The target was 4a-hydroxytetrahydrobiopterin dehydratase from Bacteroidota.

Target sequence: MAGNNRNHLWDHKETRLERTFVLPSFQASLDFVAAVGAIAEACNHHPFIAIDYRTVVLYSTTHDEGNVVTDLDHELAQKIDAAFAAVD

Starting antibody Fv, numbered sequentially along each chain: VH: QVQLQQPGAELVQPGTSVRLSCKASGYTFTKDIMHWVKQRPGQGLEWIGEIIPSVGAANYNEKFKTKATLTVDKSSSTAYMQLSSLTSEDSAVYYCTRFNSYGNKRAYWGQGTLVTVSA VL: DIQMTQSPASLSASVGETVTITCRASGNVRKYFAWYQQKQGKSPQLLVYNTNKLADGVPSRFSGSESGTQYSLKINSLQPEDFGSYYCQHSLSTPPTFGSGTKLELK

This is the structural model for those sequences.
Amino acid sequence: MAGNNRNHLWDHKETRLERTFVLPSFQASLDFVAAVGAIAEACNHHPFIAIDYRTVVLYSTTHDEGNVVTDLDHELAQKIDAAFAAVD
Amino acid sequence: QVQLQQPGAELVQPGTSVRLSCKASGYTFTKDIMHWVKQRPGQGLEWIGEIIPSVGAANYNEKFKTKATLTVDKSSSTAYMQLSSLTSEDSAVYYCTRFNSYGNKRAYWGQGTLVTVSA
Amino acid sequence: DIQMTQSPASLSASVGETVTITCRASGNVRKYFAWYQQKQGKSPQLLVYNTNKLADGVPSRFSGSESGTQYSLKINSLQPEDFGSYYCQHSLSTPPTFGSGTKLELK
Repeated sequence: MAGNNRNHLWDHKETRLERTFVLPSFQASLDFVAAVGAIAEACNHHPFIAIDYRTVVLYSTTHDEGNVVTDLDHELAQKIDAAFAAVD
Repeated sequence: QVQLQQPGAELVQPGTSVRLSCKASGYTFTKDIMHWVKQRPGQGLEWIGEIIPSVGAANYNEKFKTKATLTVDKSSSTAYMQLSSLTSEDSAVYYCTRFNSYGNKRAYWGQGTLVTVSA
Repeated sequence: DIQMTQSPASLSASVGETVTITCRASGNVRKYFAWYQQKQGKSPQLLVYNTNKLADGVPSRFSGSESGTQYSLKINSLQPEDFGSYYCQHSLSTPPTFGSGTKLELK
């Protein structure tokens, strides 16, 4: 459902949002993570980031609220998705 | 020291477009998000949208998604906003800003560009 | 979208008085709430972030507080430099939105 499908490309776990991204090269992974870093700093909200060659795994949760998903996590995920869509 | 340099004024005709510039200095342009805000005289402030300079991805306030287009030139550390199909409702001061969002304690604003749309 | 209802629209006060400006958010924005000061002909300047934290260089006579979805900016012992416009803003989600402003004028 479009109205109920916020951040539908992310796995919605009980305590966090997760998404795995596959990039065309290791350099592309690093460039994408640099963009994720800029987003996190601007939002003052930081995901877990793991880079395994061409695979980037991101988790987002709100620790201050007891490790639950909040609007902060959804906003972060939306911006990360926009950044990924822009990466060639 | 962070600075966001904007031209002071633009006088434009209805039905045309204008491109506003915002030159950033004093920080690494690609390490933050640039925002745009509209202020009409006697009215409040409205968030237009944001752009992620490292990748050029923009997110818009729904009210402005057909009015404004955000772009960047990374080589000159400059953000741009194009306003299309201008009407008198577009007459306002437009700010670029490293905006206080999500509890970020720092905010840096350009001096604003006064856009006047006149017949 | 979350709307910010700010009051009063204008306020006249004397130097040395204490004033309070309020905003009500149409939804729960928790601590992600800020106040800005705008002097005539200048861009907005951050005063308070995260509801009650003072931005760098802001005097301690300014304070922010919350009760539910209502947020307040209090200015103790007004000084001549405090006259100008004040705006509230939430920063929890997109779009961030602003109150309509309060013009604080010398009586």

All structures and binding outcomes are predictions drawn from modelled interfaces, and none was measured.

Heavy-chain N59P with light-chain R30S was predicted to weaken binding greatly. Heavy-chain N59 had only grazed target Q78, K79 and A82, and light-chain R30 had grazed target E65. Proline restricts the backbone and serine removes a positive charge, but the variant could not be placed reliably on the target, so the cause remained open.

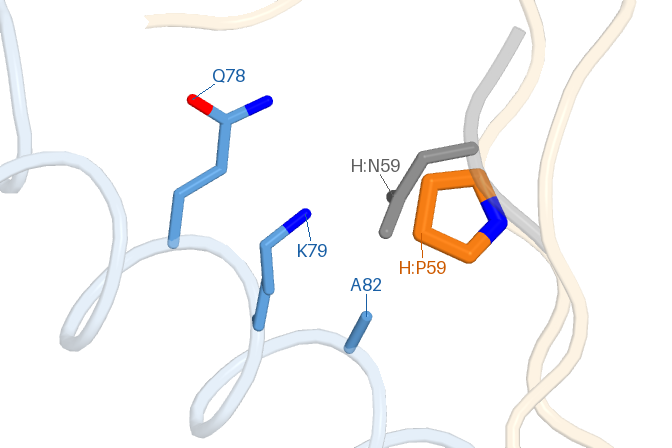
Heavy-chain N59P is shown with target Q78, K79 and A82, with the old side chain gray, the new one orange and target residues blue. Here and below, any dashes link polar atoms that lie close in one sampled model; the description keeps to bonds found in a majority of the models.

The next variant combined heavy-chain V55I and light-chain R30H, which sharply worsened predicted binding. Heavy-chain V55, in CDR-H2, had rested against target A83 and A86, a helical surface that might have had little room for isoleucine. However, the light-chain arginine was again replaced and no dependable complex emerged, so neither mutation could be singled out.

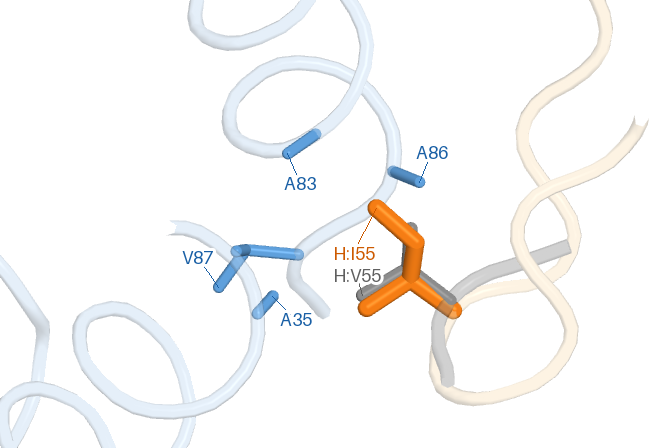
Heavy-chain V55I is shown with target A35, A83, A86 and V87.

For predicted binding, heavy-chain S54I with heavy-chain G103S was beneficial, and this variant became the current lead. Where the serine had merely brushed target A35, the isoleucine lay against target A34 and A35, plausibly covering a nonpolar patch of helix. In CDR-H3, a faint contact from position 103 moved from target N44 to E41. Light-chain R30 also settled against target E65, while heavy-chain Y102 left target L72.

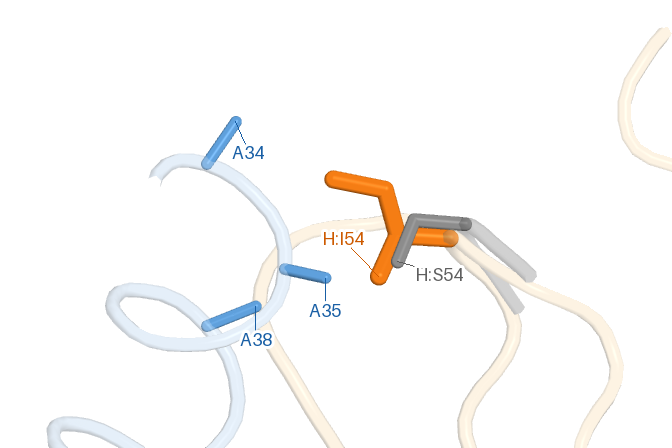
Heavy-chain S54I is shown with target A34, A35 and A38.

The variant carrying light-chain Y32W and L92F was set against the current lead, and its predicted binding was inferior. The tryptophan kept the tyrosine's contact with target L72, and the phenylalanine kept the leucine's contacts with target D71 and L72. The larger side chains thus found no new partners, and the contacts did not explain the loss.

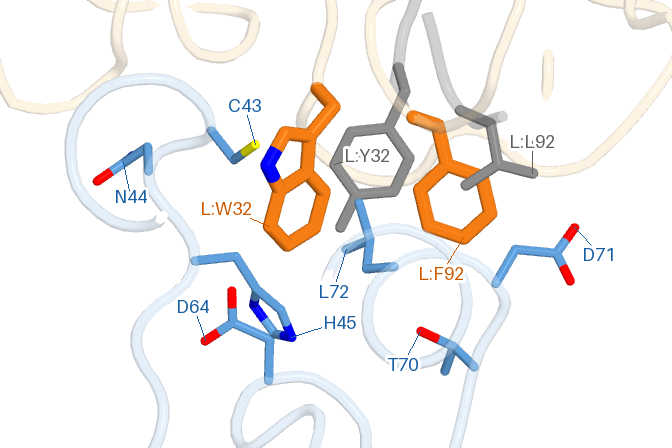
Light-chain Y32W and L92F are shown with target C43, N44, H45, D64, T70, D71 and L72.

With heavy-chain K31S and light-chain T94D, the modelled interaction lost strength against the current lead. Heavy-chain position 31 stayed marginal to target A38. Light-chain T94, in CDR-L3, had hydrogen-bonded to target E75 through both backbone and side chain. The aspartate lost this bonding and placed a negative charge beside the glutamate, which probably outweighed its new salt bridge with target K79.

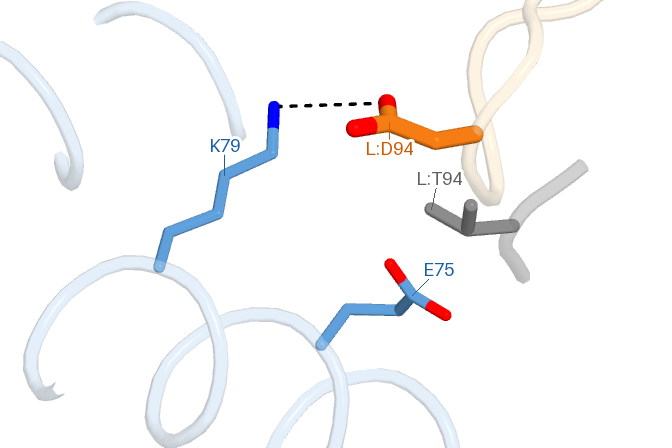
Light-chain T94D is shown with target E75 and K79.

Heavy-chain Y102F with light-chain L92F reduced predicted binding relative to the current lead. The tyrosine had by then only skimmed target E41 and N44, whereas the phenylalanine lay against N44 and hydrogen-bonded to it through the backbone. Light-chain F92 retained target D71 and L72. The contacts offered no clear reason for the decline.

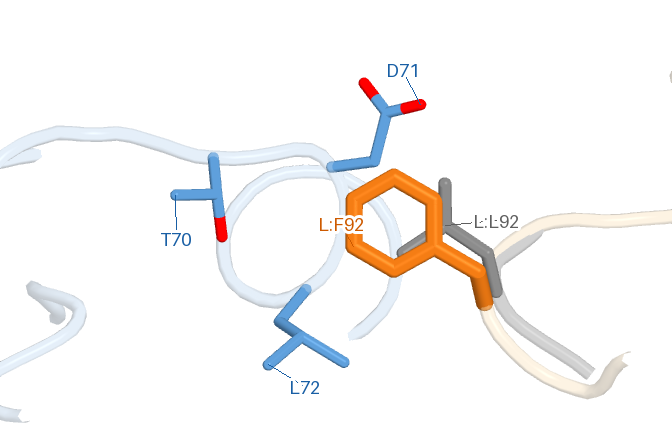
Light-chain L92F is shown with target T70, D71 and L72.

Light-chain R30Y with light-chain L92F was predicted to weaken binding severely. The tyrosine still lay against target E65 but could not reproduce the arginine's salt bridge. Position 92 kept its partners, and heavy-chain Y102 gained target H46. The missing charge pair was the likeliest cause, although it was not tested alone.

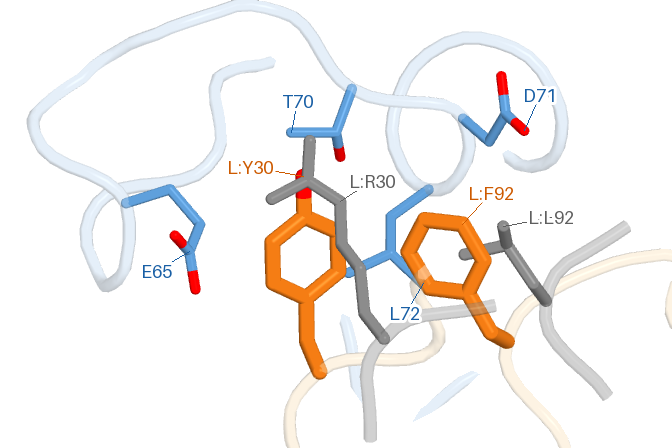
Light-chain R30Y and L92F are shown with target E65, T70, D71 and L72.

Light-chain L92M, tested by itself, worsened predicted binding. The leucine had contacted both target D71 and L72, while the methionine retained only D71. This suggested that nonpolar contact with target L72 mattered, and that a slender, flexible side chain supplied it poorly.

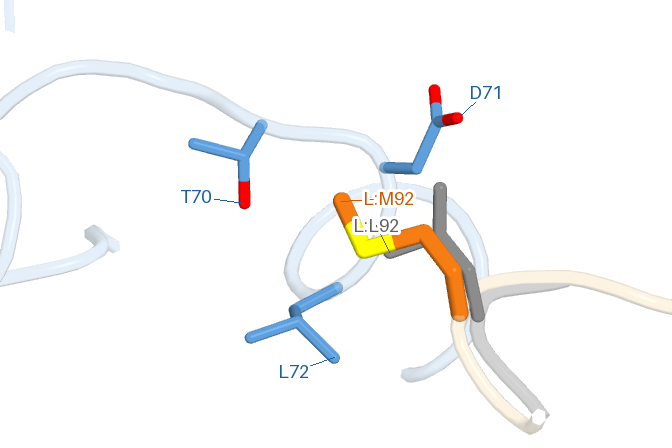
Light-chain L92M is shown with target T70, D71 and L72.

Heavy-chain Y102A with light-chain Y32V was beneficial for predicted binding, and both mutations were carried forward. The alanine sat against target E41 and N44, which the tyrosine had scarcely reached, and formed a backbone-to-backbone hydrogen bond with E41. The valine largely gave up contact with target L72, and light-chain R30 shifted toward target T70 while keeping its salt bridge. Removing the two rings may have let CDR-H3 approach the end of the target helix more closely.

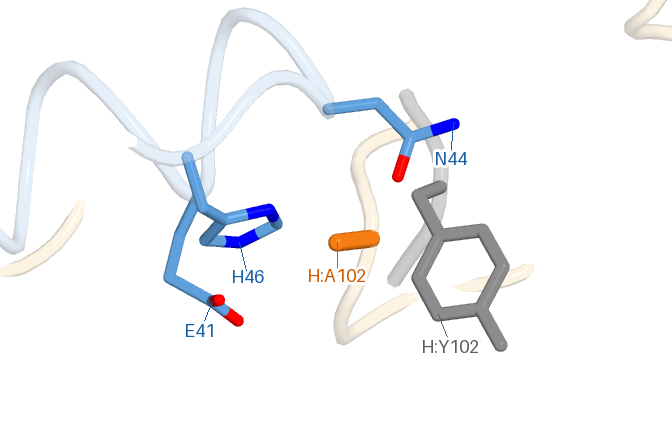
Heavy-chain Y102A is shown with target E41, N44 and H46.

Compared with the current lead, the variant with heavy-chain A57Y and light-chain R30F was far inferior in predicted binding. The tyrosine contacted target A82, as the alanine had. The phenylalanine spread across target T70, D71 and L72, but the salt bridge with target E65 disappeared, as did the hydrogen bonding between light-chain T94 and target E75. Broader packing apparently could not replace these polar interactions.

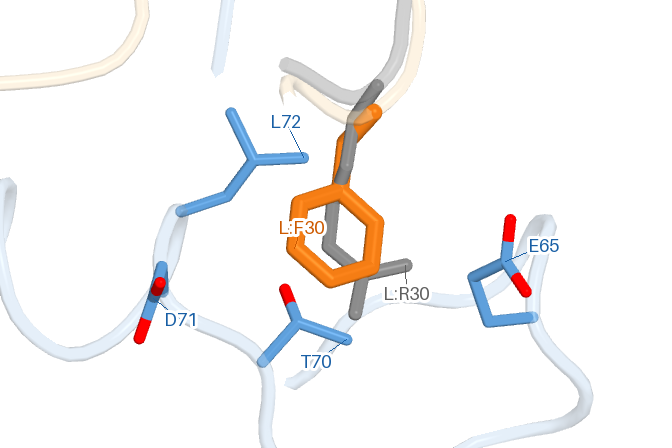
Light-chain R30F is shown with target E65, T70, D71 and L72.

With heavy-chain I52V and light-chain V32R, the modelled interaction gained strength, making this variant the current lead. The arginine restored contact with target L72 and hydrogen-bonded to the backbone of target C43 and N44. Carbonyls exposed at the end of a helix are well suited to such a positively charged donor. Heavy-chain V52 kept target I39 and added A35, and neighbouring heavy-chain I33 and V55 gained contacts on the same helix, so either mutation may have contributed.

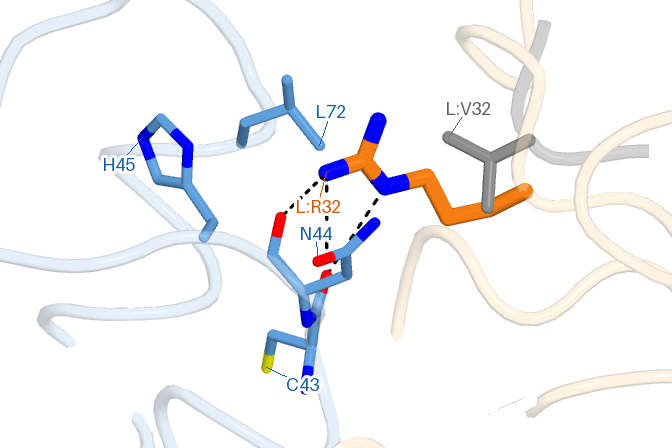
Light-chain V32R is shown with target C43, N44, H45 and L72.

Heavy-chain E50D with heavy-chain N59W reduced predicted binding greatly. The aspartate preserved the salt bridge with target K79, and the tryptophan lay against target A82, which the asparagine had hardly reached. These contacts did not account for the loss, though a shorter acid beside a bulky ring might have strained the arrangement.

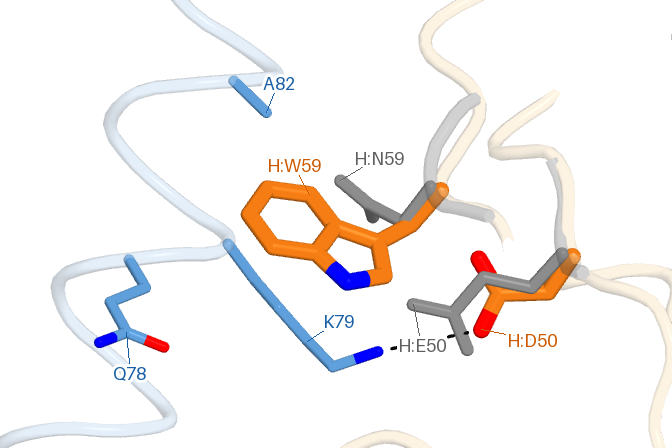
Heavy-chain E50D and N59W are shown with target Q78, K79 and A82.

Heavy-chain A102I with light-chain T94A was predicted to weaken binding. The isoleucine contacted target N44 as well as E41 and made the backbone hydrogen bond to E41. Light-chain A94 kept its backbone bond to target E75 but lacked the threonine's hydroxyl. Loss of that side-chain bond was a plausible cause, although a cost from the larger heavy-chain residue could not be excluded.

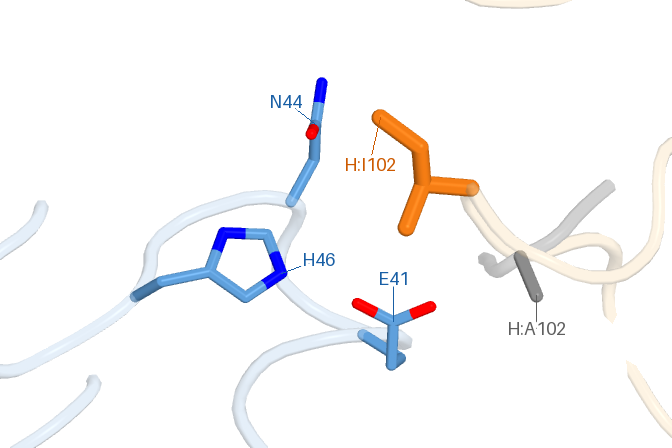
Heavy-chain A102I is shown with target E41, N44 and H46.

Another variant paired light-chain R32I with light-chain L92F, which worsened predicted binding. The isoleucine could not hydrogen-bond to the backbone of target C43 and N44, and it made only slight contact with target L72. The phenylalanine added target D71 to the leucine's contact with L72. Nearby, light-chain T94 lost its backbone bond to target E75, and light-chain R30 left target T70.

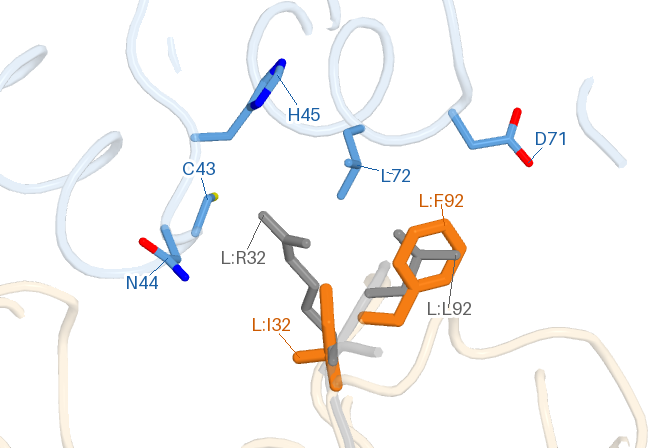
Light-chain R32I and L92F are shown with target C43, N44, H45, D71 and L72.

Light-chain L92F alone was inconsequential for predicted binding and was not retained. The ring preserved contact with target L72 and added D71 without evident benefit. This pointed to light-chain R32I as the source of the preceding loss. It also cast suspicion on the earlier partners of L92F, although those had been tested in a different lead.

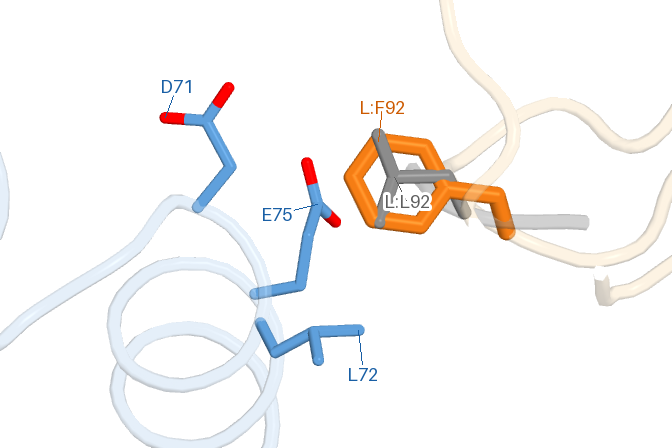
Light-chain L92F is shown with target D71, L72 and E75.

The variant with heavy-chain A57Y and light-chain N50T was set against the current lead, and its predicted binding was far inferior. The tyrosine contacted target A82 in place of A83, and heavy-chain V52 lost target I39. Light-chain position 50 gave up only a faint contact with target N44. Both variants containing A57Y had fared badly, suggesting that a large ring displaced CDR-H2.

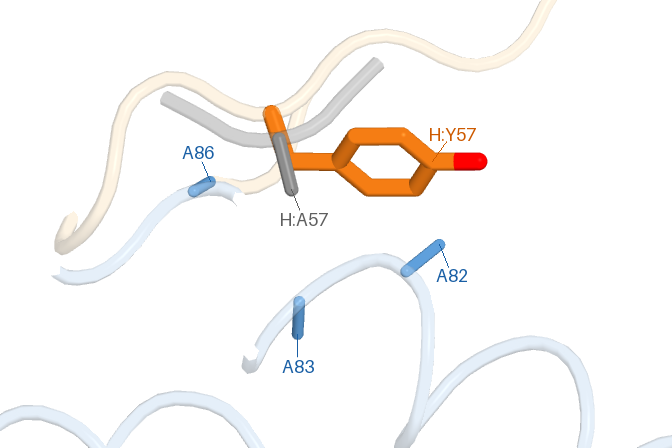
Heavy-chain A57Y is shown with target A82, A83 and A86.

With light-chain S93I and T94L, the modelled interaction lost strength against the current lead. The isoleucine made fuller contact with target E75 than the serine had, and the leucine lay against target K79. The backbone bond from position 94 to E75 survived, but the side-chain bond did not. As with the aspartate and alanine, removing the threonine's hydroxyl appeared costly.

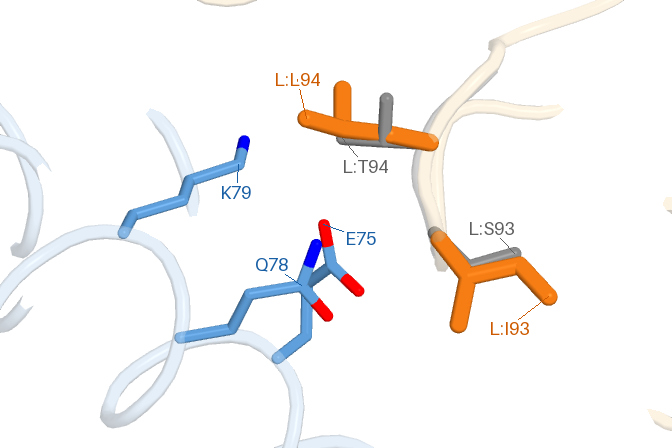
Light-chain S93I and T94L are shown with target E75, Q78 and K79.

Heavy-chain D32F improved predicted binding relative to the current lead and was retained. Neither side chain made lasting contact with the target, so the effect was presumably indirect, perhaps through the shape of CDR-H1 or the removal of a negative charge. Heavy-chain V55 gained target V87, but that contact had also appeared in weaker variants and did not explain the improvement.

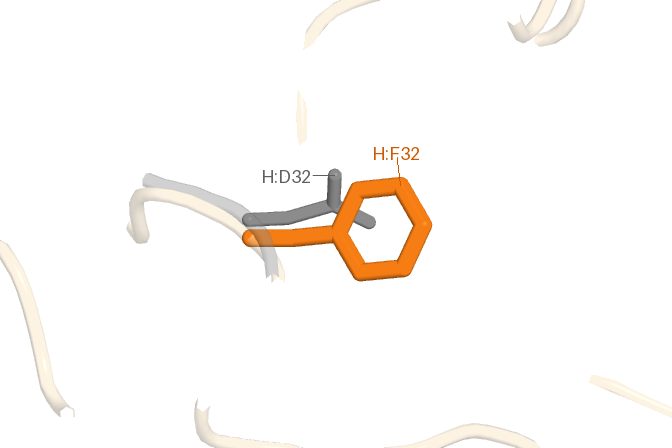
Heavy-chain D32F is shown, with no target residue close enough to be drawn.

This variant was the best overall, with a confidently modelled interface and much better predicted binding than the starting design. It carried heavy-chain D32F, I52V, S54I, Y102A and G103S, together with light-chain Y32R.

Final sequence: VH: QVQLQQPGAELVQPGTSVRLSCKASGYTFTKFIMHWVKQRPGQGLEWIGEIVPIVGAANYNEKFKTKATLTVDKSSSTAYMQLSSLTSEDSAVYYCTRFNSASNKRAYWGQGTLVTVSA VL: DIQMTQSPASLSASVGETVTITCRASGNVRKRFAWYQQKQGKSPQLLVYNTNKLADGVPSRFSGSESGTQYSLKINSLQPEDFGSYYCQHSLSTPPTFGSGTKLELK

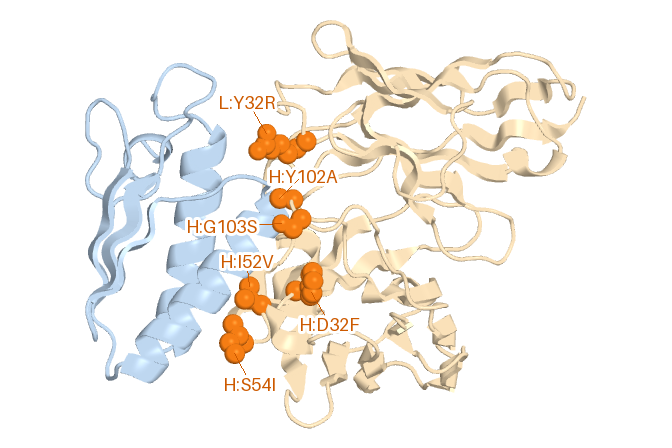
The whole final complex is shown with the target pale blue, the binder pale orange and the side chains that differ from the start as orange spheres.

The predictions favored aliphatic side chains over the target's nonpolar helical surface. Heavy-chain I33, V52 and I54 covered target A34, A35, A38 and I39, while heavy-chain V55 and A57 extended the contact to target A83, A86 and V87. Small residues at heavy-chain positions 102 and 103 allowed hydrogen bonding to target E41. Target L72 was served by leucine or phenylalanine at light-chain position 92, and heavy-chain position 32 favored phenylalanine over aspartate despite lying outside the interface.

Around this surface, the predictions favored matched polar partners: arginine at light-chain position 30 for target E65, arginine at light-chain position 32 for the backbone of target C43 and N44, threonine at light-chain position 94 for target E75, and glutamate at heavy-chain position 50 for target K79. They disfavored trading these partners for nonpolar contact, placing an acid beside target E75, using methionine at light-chain position 92, and adding large rings at heavy-chain positions 57 or 59. Most of these preferences were inferred from paired mutations and were less certain than those tested singly.